# An antibody Fv against a LysM protein, one mutant at a time

Our target was a peptidoglycan-binding LysM protein from Cellvibrio sp. PSBB006: MIQFSIKPRLCVLAAKEEVCRDELEVTWAAEEARSLCLYQSGESMPLRCWENQTQGAYQFNITASTSVDFHLREEEGTQALGSEVFEVVYDQKKFRKQRRNPWSFF

The starting binder was this antibody Fv: VH: QVQLQQSGAEVMKPGASVKISCKGTGYSLDEIISEWVKQRPGHGLERIGEINIYYGITNYNEKFRGKATFTADKSSKTAYMQLSSLTSEDSAVYYCARLNVYTYAAEYWGQGTSVTVSS VL: DVLMTQTPLSLPVSLGDQASISCRSSQSLSNGYGSNSLEWYLQKPGQSPKLLIYKVSKRFSGVPDRFSGSGSGTDFTLKISRVEAEDLGVYYCFQNLDFPPTFGGGTKLEIK

Here is the predicted structure of the unmutated complex.
């Protein structure tokens, strides 16, 4: 079993913001030594790998306009062993104000 | 074979900013992380931080947060480090290195860039 | 931060001697299966650093087999079986397991 975590997990964009800029900390731990690579999902190149470790950590600054999925795979494997999402969401209050048009209820 | 060419020596006044470049040739898909290291005369090596040239993600040793800023140009395989608000403490040789994402080891090093801050 | 302590600070040798350099980390770099984050670098006089050893014991391409690395947990050693003039310089250990990555203070290998 692999424990995989990212912090923070959420960025809320204000009305004037186009991108989230955050410092992420990625950590993982396993009961037995593993050789794992960290990926951004949909990309073929890992961000980094660890060989024969029971834990790993990686901190980095990210700029994102949409949610970013991260996963761990074994160096030789294709199956994700843990997945986490850095969520990017927009201020919901602006959408509710736009929907107050009474005619839109149809 | 990856080779790294750094920009030339700089003589700067206190309070100025300087931008150092590190261009890679012979670049493979695996050597996309550029690490930056400071060495003052008679001192050891200090890691400043890194930039992933492909993804644009960065990290900084807390000691250098606000002092150093990394950027990169993916198409020219060039990493940049800007040092701001220069003081005599910033006089050093600055190295870039390129890491393989799988080994995460600094396999290739530039020749170094001397920065001298004189009042 | 992980503190990396090297001993000795200076190591005078005669050519042909065996040399041994110690690196100690302030916290474990491995889980008992072997460390994969400990590296050794050589900076020859007037040159940039060069990678010698990564993952504790793996020699980088082109590094002579007289260089060997070993250790686990908090204690690591670089050995040079027969010192040659081209081996002179400052040796640094480096950990890249825990954030932030850190260098040791260096060990100068010099001729008596």
């Amino acid at each position: 079993m692999i424990q995989f975590s990212i912090k923070p997990r959420l960025c809320v964009l204000a009305a004037k913001e186009e991108v989230c800029r955050d410092e992420l900390e990625v950590t993982w731990a396993a009961e037995e030594a593993r050789s794992l690579c960290l990926y951004q999902s949909g990309e073929s190149m890992p961000l980094r790998c660890w060989e024969n470790q029971t834990q790993g950590a990686y901190q980095f600054n990210i700029t994102a306009s949409t949610s970013v999925d991260f996963h761990l795979r074994e160096e030789e494997g294709t199956q994700a062993l843990g997945s986490e999402v850095f969520e990017v969401v927009y201020d919901q209050k602006k959408f509710r104000k736009q929907r107050r048009n009474p005619w839109s209820f149809f | 074979q990856v080779q790294l060419q750094q920009s030339g020596a700089e003589v700067m006044k206190p309070g100025a900013s300087v931008k150092i470049s590190c261009k890679g040739t012979g670049y493979s898909l695996d050597e996309i992380i550029s690490e930056w290291v400071k060495q003052r005369p008679g001192h050891g090596l200090e890691r400043i931080g890194e930039i992933n040239i492909y993804y644009g993600i960065t990290n900084y040793n807390e000691k250098f947060r606000g002092k150093a800023t990394f950027t990169a140009d993916k198409s020219s395989k060039t990493a940049y480090m800007q040092l701001s608000s220069l003081t005599s403490e910033d006089s050093a040789v600055y190295y870039c290195a390129r890491l393989n994402v799988y080994t995460y080891a600094a396999e290739y090093w530039g020749q170094g860039t001397s920065v001298t801050v004189s009042s | 931060d992980v503190l990396m302590t090297q001993t000795p600070l200076s190591l005078p040798v005669s050519l042909g001697d065996q040399a041994s350099i110690s690196c100690r980390s302030s916290q474990s770099l491995s889980n008992g299966y072997g460390s994969n984050s400990l590296e050794w670098y050589l900076q020859k006089p007037g040159q940039s650093p060069k990678l010698l050893i990564y993952k504790v014991s793996k020699r980088f391409s082109g590094v002579p087999d007289r260089f060997s690395g070993s250790g686990s947990g908090t204690d690591f050693t670089l050995k040079i079986s027969r010192v040659e003039a081209e081996d002179l310089g400052v040796y640094y250990c480096f950990q890249n397991l825990d954030f932030p990555p850190t260098f040791g203070g260096g060990t100068k290998l010099e001729i008596k």

The site ran from a loop bearing Glu43, Met45 and Pro46 across strands bearing Arg48, Cys49, Tyr58 and Phe60. I'll label binder residues HC or LC, for heavy or light chain, numbered sequentially along each; unlabelled residues are the target's. Every structure and binding effect here was computed rather than measured. Each mutant was built from the best design so far, the reference, and compared with it.

## The heavy-chain loops

When HC tyrosine 102 to valine was introduced into CDR-H3, predicted binding weakened sharply. The tyrosine had rested against Cys37, Pro46 and Cys49, whereas valine reached only Cys49. LC Asn31 and LC Asn36 also lost contacts, so the cost may not have been purely local.

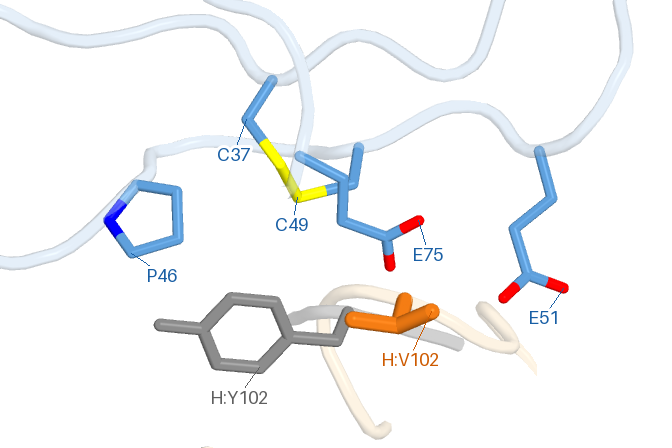
HC tyrosine 102 to valine near Cys37, Pro46 and Cys49, with the old side chain gray, the new one orange and target residues blue. Throughout, dashed lines are the polar contacts of just the one model drawn; the text goes by what most predictions agree on, which may be fewer bonds.

HC isoleucine 57 to aspartate, in CDR-H2, was predicted to be a strongly affinity-reducing change. Isoleucine had lain against Leu47 and Phe60, and without it the complex could not be modelled reliably. Burying a charge against those hydrophobic side chains was probably too costly.

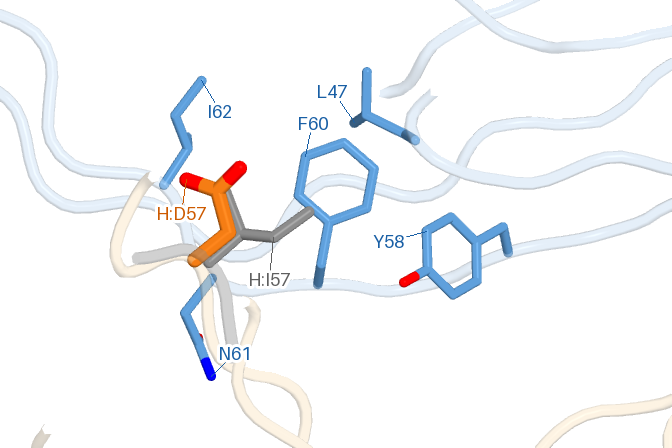
HC isoleucine 57 to aspartate, laid onto the earlier pose, near Leu47, Tyr58 and Phe60.

Under HC tyrosine 104 to leucine, in CDR-H3, the modelled interaction was essentially unaffected. The ring had packed against Arg48 and Tyr58, while leucine only grazed Arg48 and Cys49. The backbone hydrogen bond between HC Val101 and Cys49 went too, so this tolerance was hard to explain from the contacts.

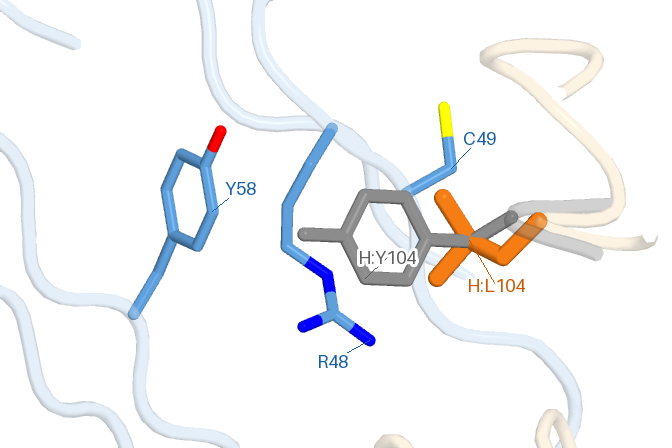
HC tyrosine 104 to leucine beside Arg48, Cys49 and Tyr58.

With the starting design still the baseline, HC glutamate 50 to methionine kept predicted affinity about level. A hydrogen bond from this CDR-H2 position to Tyr58 gave way to packing against the same residue, apparently an even trade.

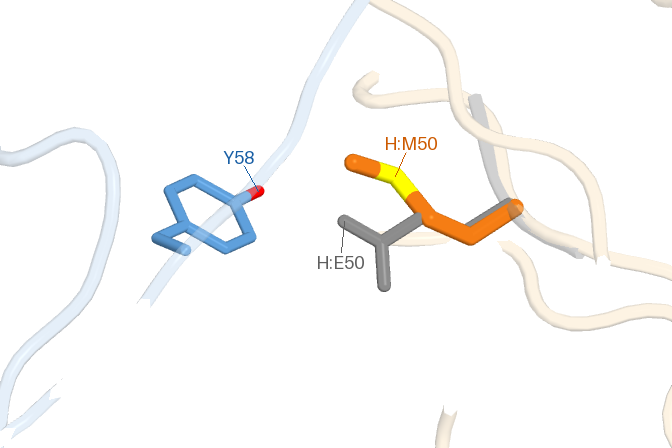
HC glutamate 50 to methionine beside Tyr58.

The binder was next modified by HC tyrosine 102 to arginine, and its predicted affinity rose, making this the new reference. Notice that arginine, like valine, kept only the Cys49 contact, so the contacts did not explain why they fared so differently. Perhaps a long, positive side chain suited a neighbourhood containing Glu75, though no salt bridge appeared here.

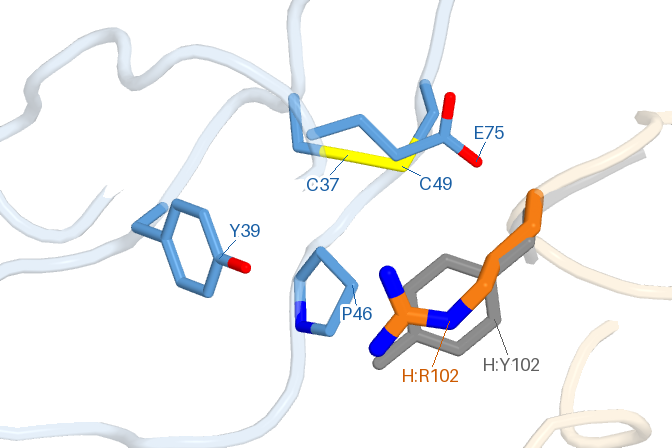
HC tyrosine 102 to arginine near Pro46, Cys49 and Glu75.

In the modelled complex, HC leucine 99 to valine bound more favorably than the reference and replaced it. Neither side chain made lasting contact with the target. HC Arg102 now reached Pro46, though, so the smaller residue may have acted indirectly, by adjusting how CDR-H3 sat.

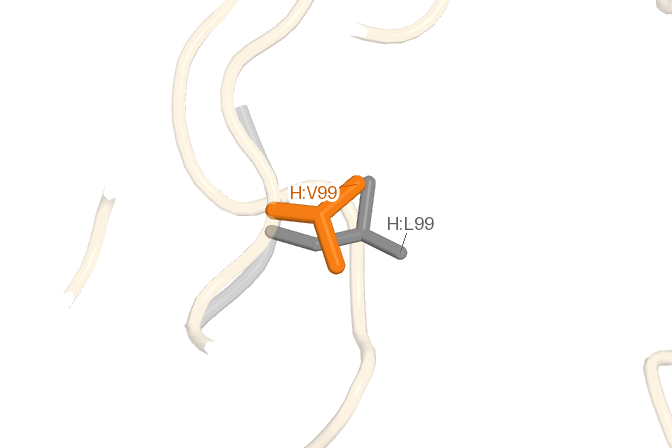
HC leucine 99 to valine, with no target residue close enough to be drawn.

## The Met45 loop and CDR-L1

Then came HC isoleucine 32 to tyrosine, HC isoleucine 57 to valine, LC asparagine 31 to glutamate and LC glycine 34 to aspartate. Introduced together, they improved predicted binding, and all were carried forward. HC Tyr32, in CDR-H1, kept the packing on Met45 and added a hydrogen bond to the Pro46 backbone. LC Asp34, in CDR-L1, formed a salt bridge with Arg48 and a hydrogen bond to Trp50, where glycine had offered nothing. Meanwhile HC Val57 retained only Phe60, and LC Glu31 gave up the asparagine's contacts with Gln53 and Gln55. No single mutation could be credited.

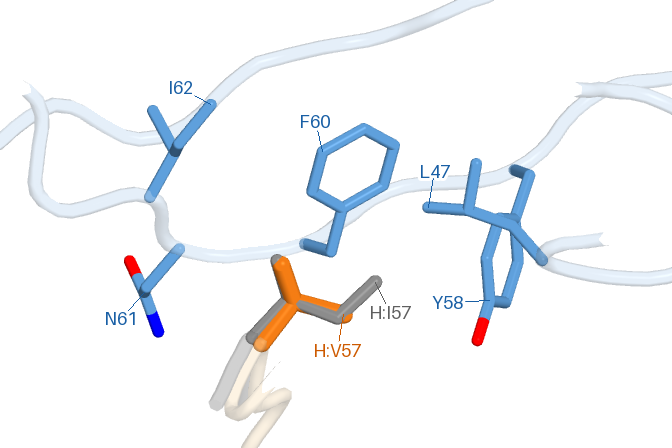
HC isoleucine 57 to valine near Leu47, Tyr58 and Phe60.

HC tyrosine 32 to threonine was computed to be an affinity-neutral change, so the tyrosine stayed. Threonine still packed against Met45 but lost the hydrogen bond to Pro46, which suggested that this bond was dispensable.

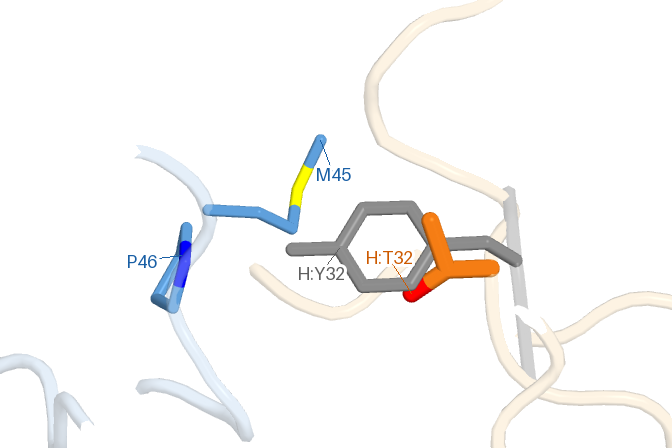
HC tyrosine 32 to threonine beside Met45 and Pro46.

The next mutant combined HC asparagine 52 to phenylalanine, HC asparagine 59 to glutamine, LC tyrosine 33 to glutamine and LC serine 35 to glycine. The predicted interaction was heavily disfavored, and no trustworthy binding mode emerged. In the reference, the two CDR-H2 asparagines had hydrogen-bonded to the backbone at Leu47 and Gln59, respectively. LC Tyr33 had covered Thr27 and Gln55 through Ala57, and LC Ser35 had bonded to Gln53. Backbone recognition demands precise geometry, which larger side chains may have spoiled, but the culprit was not isolated.

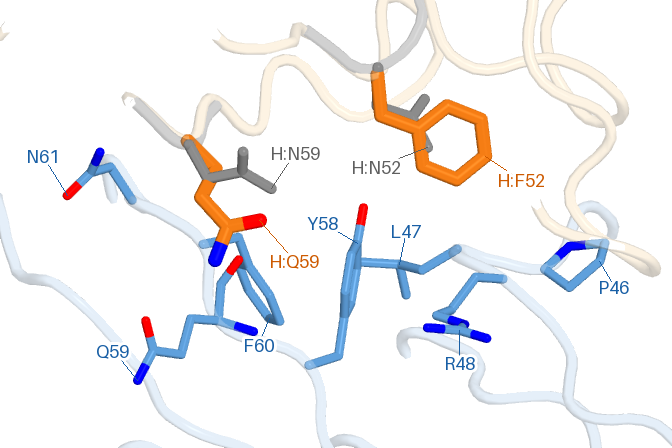
HC asparagine 59 to glutamine and HC asparagine 52 to phenylalanine, laid onto the earlier pose, near Leu47 and Gln59.

Against the same baseline, returning LC aspartate 34 to glycine left predicted affinity about where it was, and the aspartate stayed. The bonds to Arg48 and Trp50 vanished, and at Gln53, LC Lys55 took over hydrogen bonding from LC Ser35. A salt bridge can look persuasive yet add little, perhaps because both charges must shed water to form it.

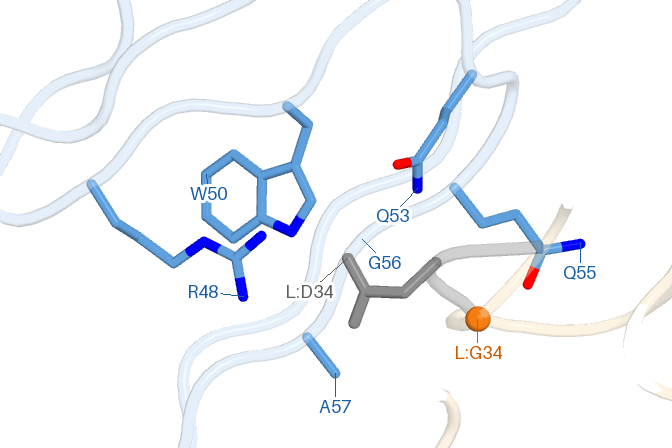
LC aspartate 34 to glycine near Arg48, Trp50 and Gln53.

## Tyr58 and the surrounding surface

The binder was then modified by HC asparagine 52 to serine, HC tyrosine 55 to arginine, HC tyrosine 104 to glutamate and LC tyrosine 33 to phenylalanine, and its predicted affinity fell steeply. The model could not place it with confidence. HC Tyr55 had spanned Gln40, Glu43, Met45 and Leu47 while hydrogen-bonding to the Met45 backbone. Swapping both that ring and the one against Arg48 and Tyr58 for charges may have been too much. HC Asn52 had also changed in both of the combinations that lost their pose, so it remained a suspect.

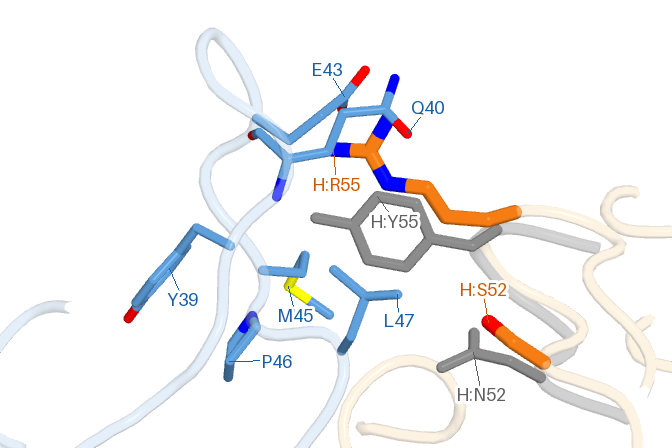
HC tyrosine 55 to arginine and HC asparagine 52 to serine, laid onto the earlier pose, near Glu43, Met45 and Leu47.

Another mutant carried HC tyrosine 54 to aspartate, HC valine 101 to isoleucine, HC tyrosine 104 to phenylalanine and LC aspartate 34 to asparagine. As modelled, it bound about as favorably as the reference, which we kept. HC Asp54 lost the tyrosine's hold on Glu43 and only brushed Met45. However, HC Ile101 kept the Cys49 backbone bond and added packing on Pro46, while HC Phe104 preserved the ring's contacts. LC Asn34 still bonded to Trp50, trading the salt bridge for backbone bonds at Gln55 and Ala57. Gains and losses may have cancelled.

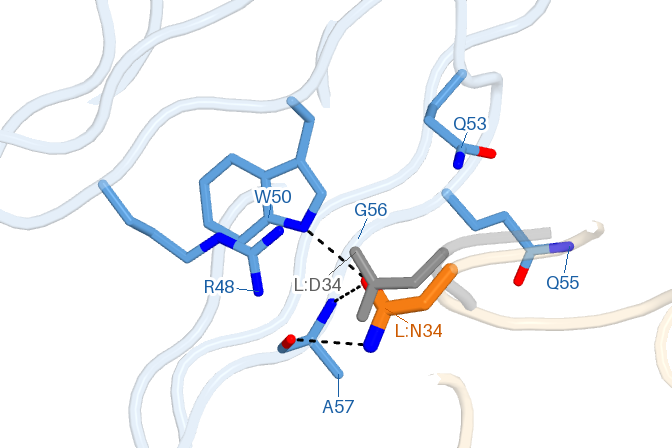
LC aspartate 34 to asparagine near Arg48, Trp50, Gln55 and Ala57.

When LC glycine 32 to leucine, LC tyrosine 33 to leucine, LC aspartate 34 to asparagine and LC serine 35 to glycine were introduced, predicted binding stayed about the same, as did the reference. LC Leu32 gained a hydrogen bond from its backbone to Gln55, LC Leu33 packed on Gln55 alone, and the other two hardly met the target. This stretch of CDR-L1 seemed forgiving.

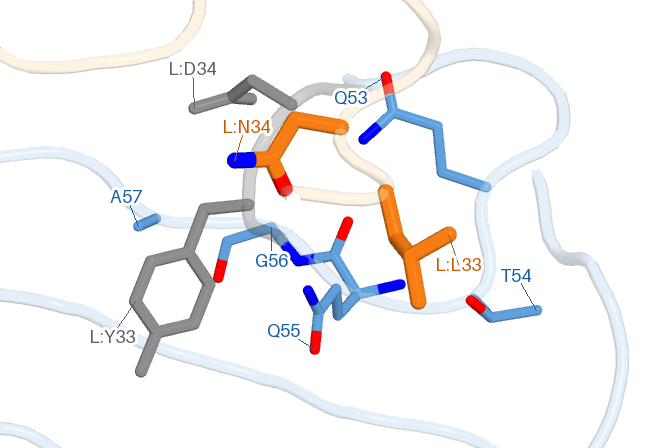
LC tyrosine 33 to leucine and LC aspartate 34 to asparagine near Gln55, Gly56 and Ala57, with the old binder laid onto the new pose.

The combination of HC tyrosine 104 to valine, LC serine 35 to glycine, LC lysine 58 to isoleucine and LC phenylalanine 99 to tyrosine was predicted to be strongly affinity-reducing. HC Val104 touched Arg48 but no longer Tyr58, and LC Gly35 held Gln53 through its backbone alone. In CDR-L2, LC Ile58 forfeited the salt bridge to Glu51, although LC Lys55 formed one instead. In CDR-L3, LC Tyr99 settled closer against Gln59. Similar losses had been tolerated in other mutants, so the contacts pointed to no single cause.

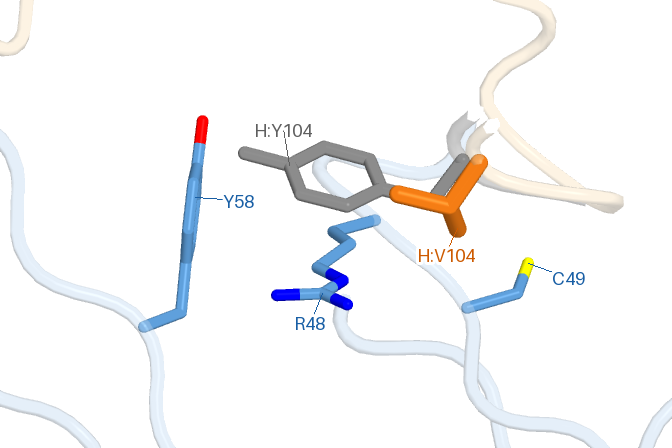
HC tyrosine 104 to valine beside Arg48, Cys49 and Tyr58.

Under HC glutamate 50 to phenylalanine, the computed interaction was largely unaffected, and the glutamate stayed. As with methionine, packing replaced the hydrogen bond to Tyr58, whose ring and hydroxyl seemed to accommodate either kind of partner.

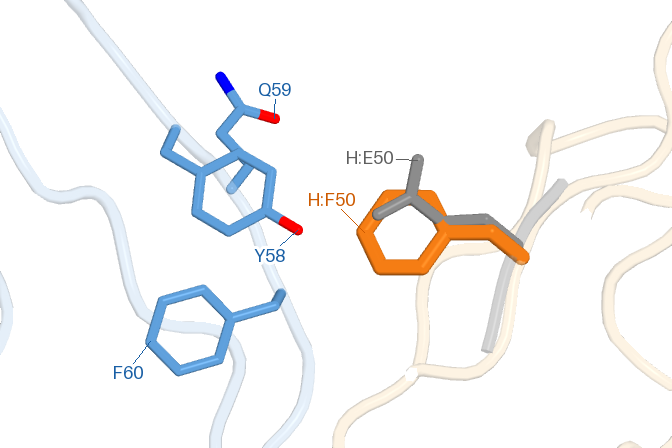
HC glutamate 50 to phenylalanine near Tyr58, Gln59 and Phe60.

## The whole interface

The best design carried HC Tyr32, HC Val57, HC Val99, HC Arg102, LC Glu31 and LC Asp34. It had a confidently modelled interface and was predicted to bind far better than the start.

Here is its sequence: VH: QVQLQQSGAEVMKPGASVKISCKGTGYSLDEYISEWVKQRPGHGLERIGEINIYYGVTNYNEKFRGKATFTADKSSKTAYMQLSSLTSEDSAVYYCARVNVRTYAAEYWGQGTSVTVSS VL: DVLMTQTPLSLPVSLGDQASISCRSSQSLSEGYDSNSLEWYLQKPGQSPKLLIYKVSKRFSGVPDRFSGSGSGTDFTLKISRVEAEDLGVYYCFQNLDFPPTFGGGTKLEIK

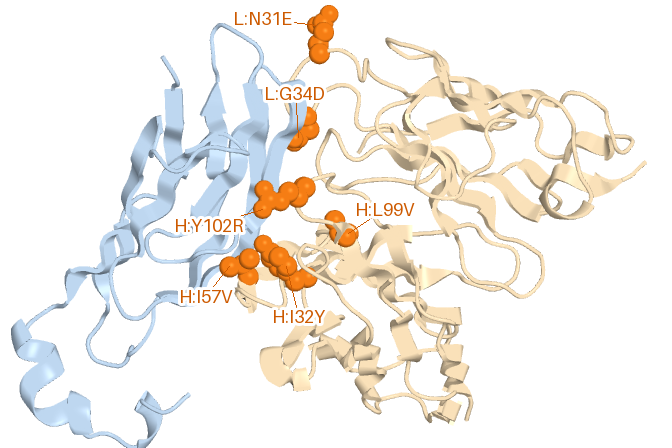
The final complex, with the target pale blue, the binder pale orange and side chains that differ from the start as orange spheres.

So what did this target want? The predictions favored a hydrophobic side chain at HC 57 against Phe60, arginine at HC 102 beside Cys49, and the smaller valine at HC 99. The best model also read the target's backbone through HC Asn52, HC Tyr55, HC Thr58, HC Asn59 and HC Val101, with HC Arg65 pairing with Glu23. Those looked worth preserving, though none was tested alone.

There was more freedom elsewhere. HC 32 could meet Met45 with tyrosine or threonine, HC 50 could be acidic or hydrophobic, HC 104 accepted an aromatic ring or leucine, and LC 32 to 35 tolerated substantial change. The predictions argued most clearly against aspartate at HC 57 and valine at HC 102. More tentatively, they warned against combinations that disturbed the backbone-binding residues of CDR-H2 or put valine or glutamate at HC 104.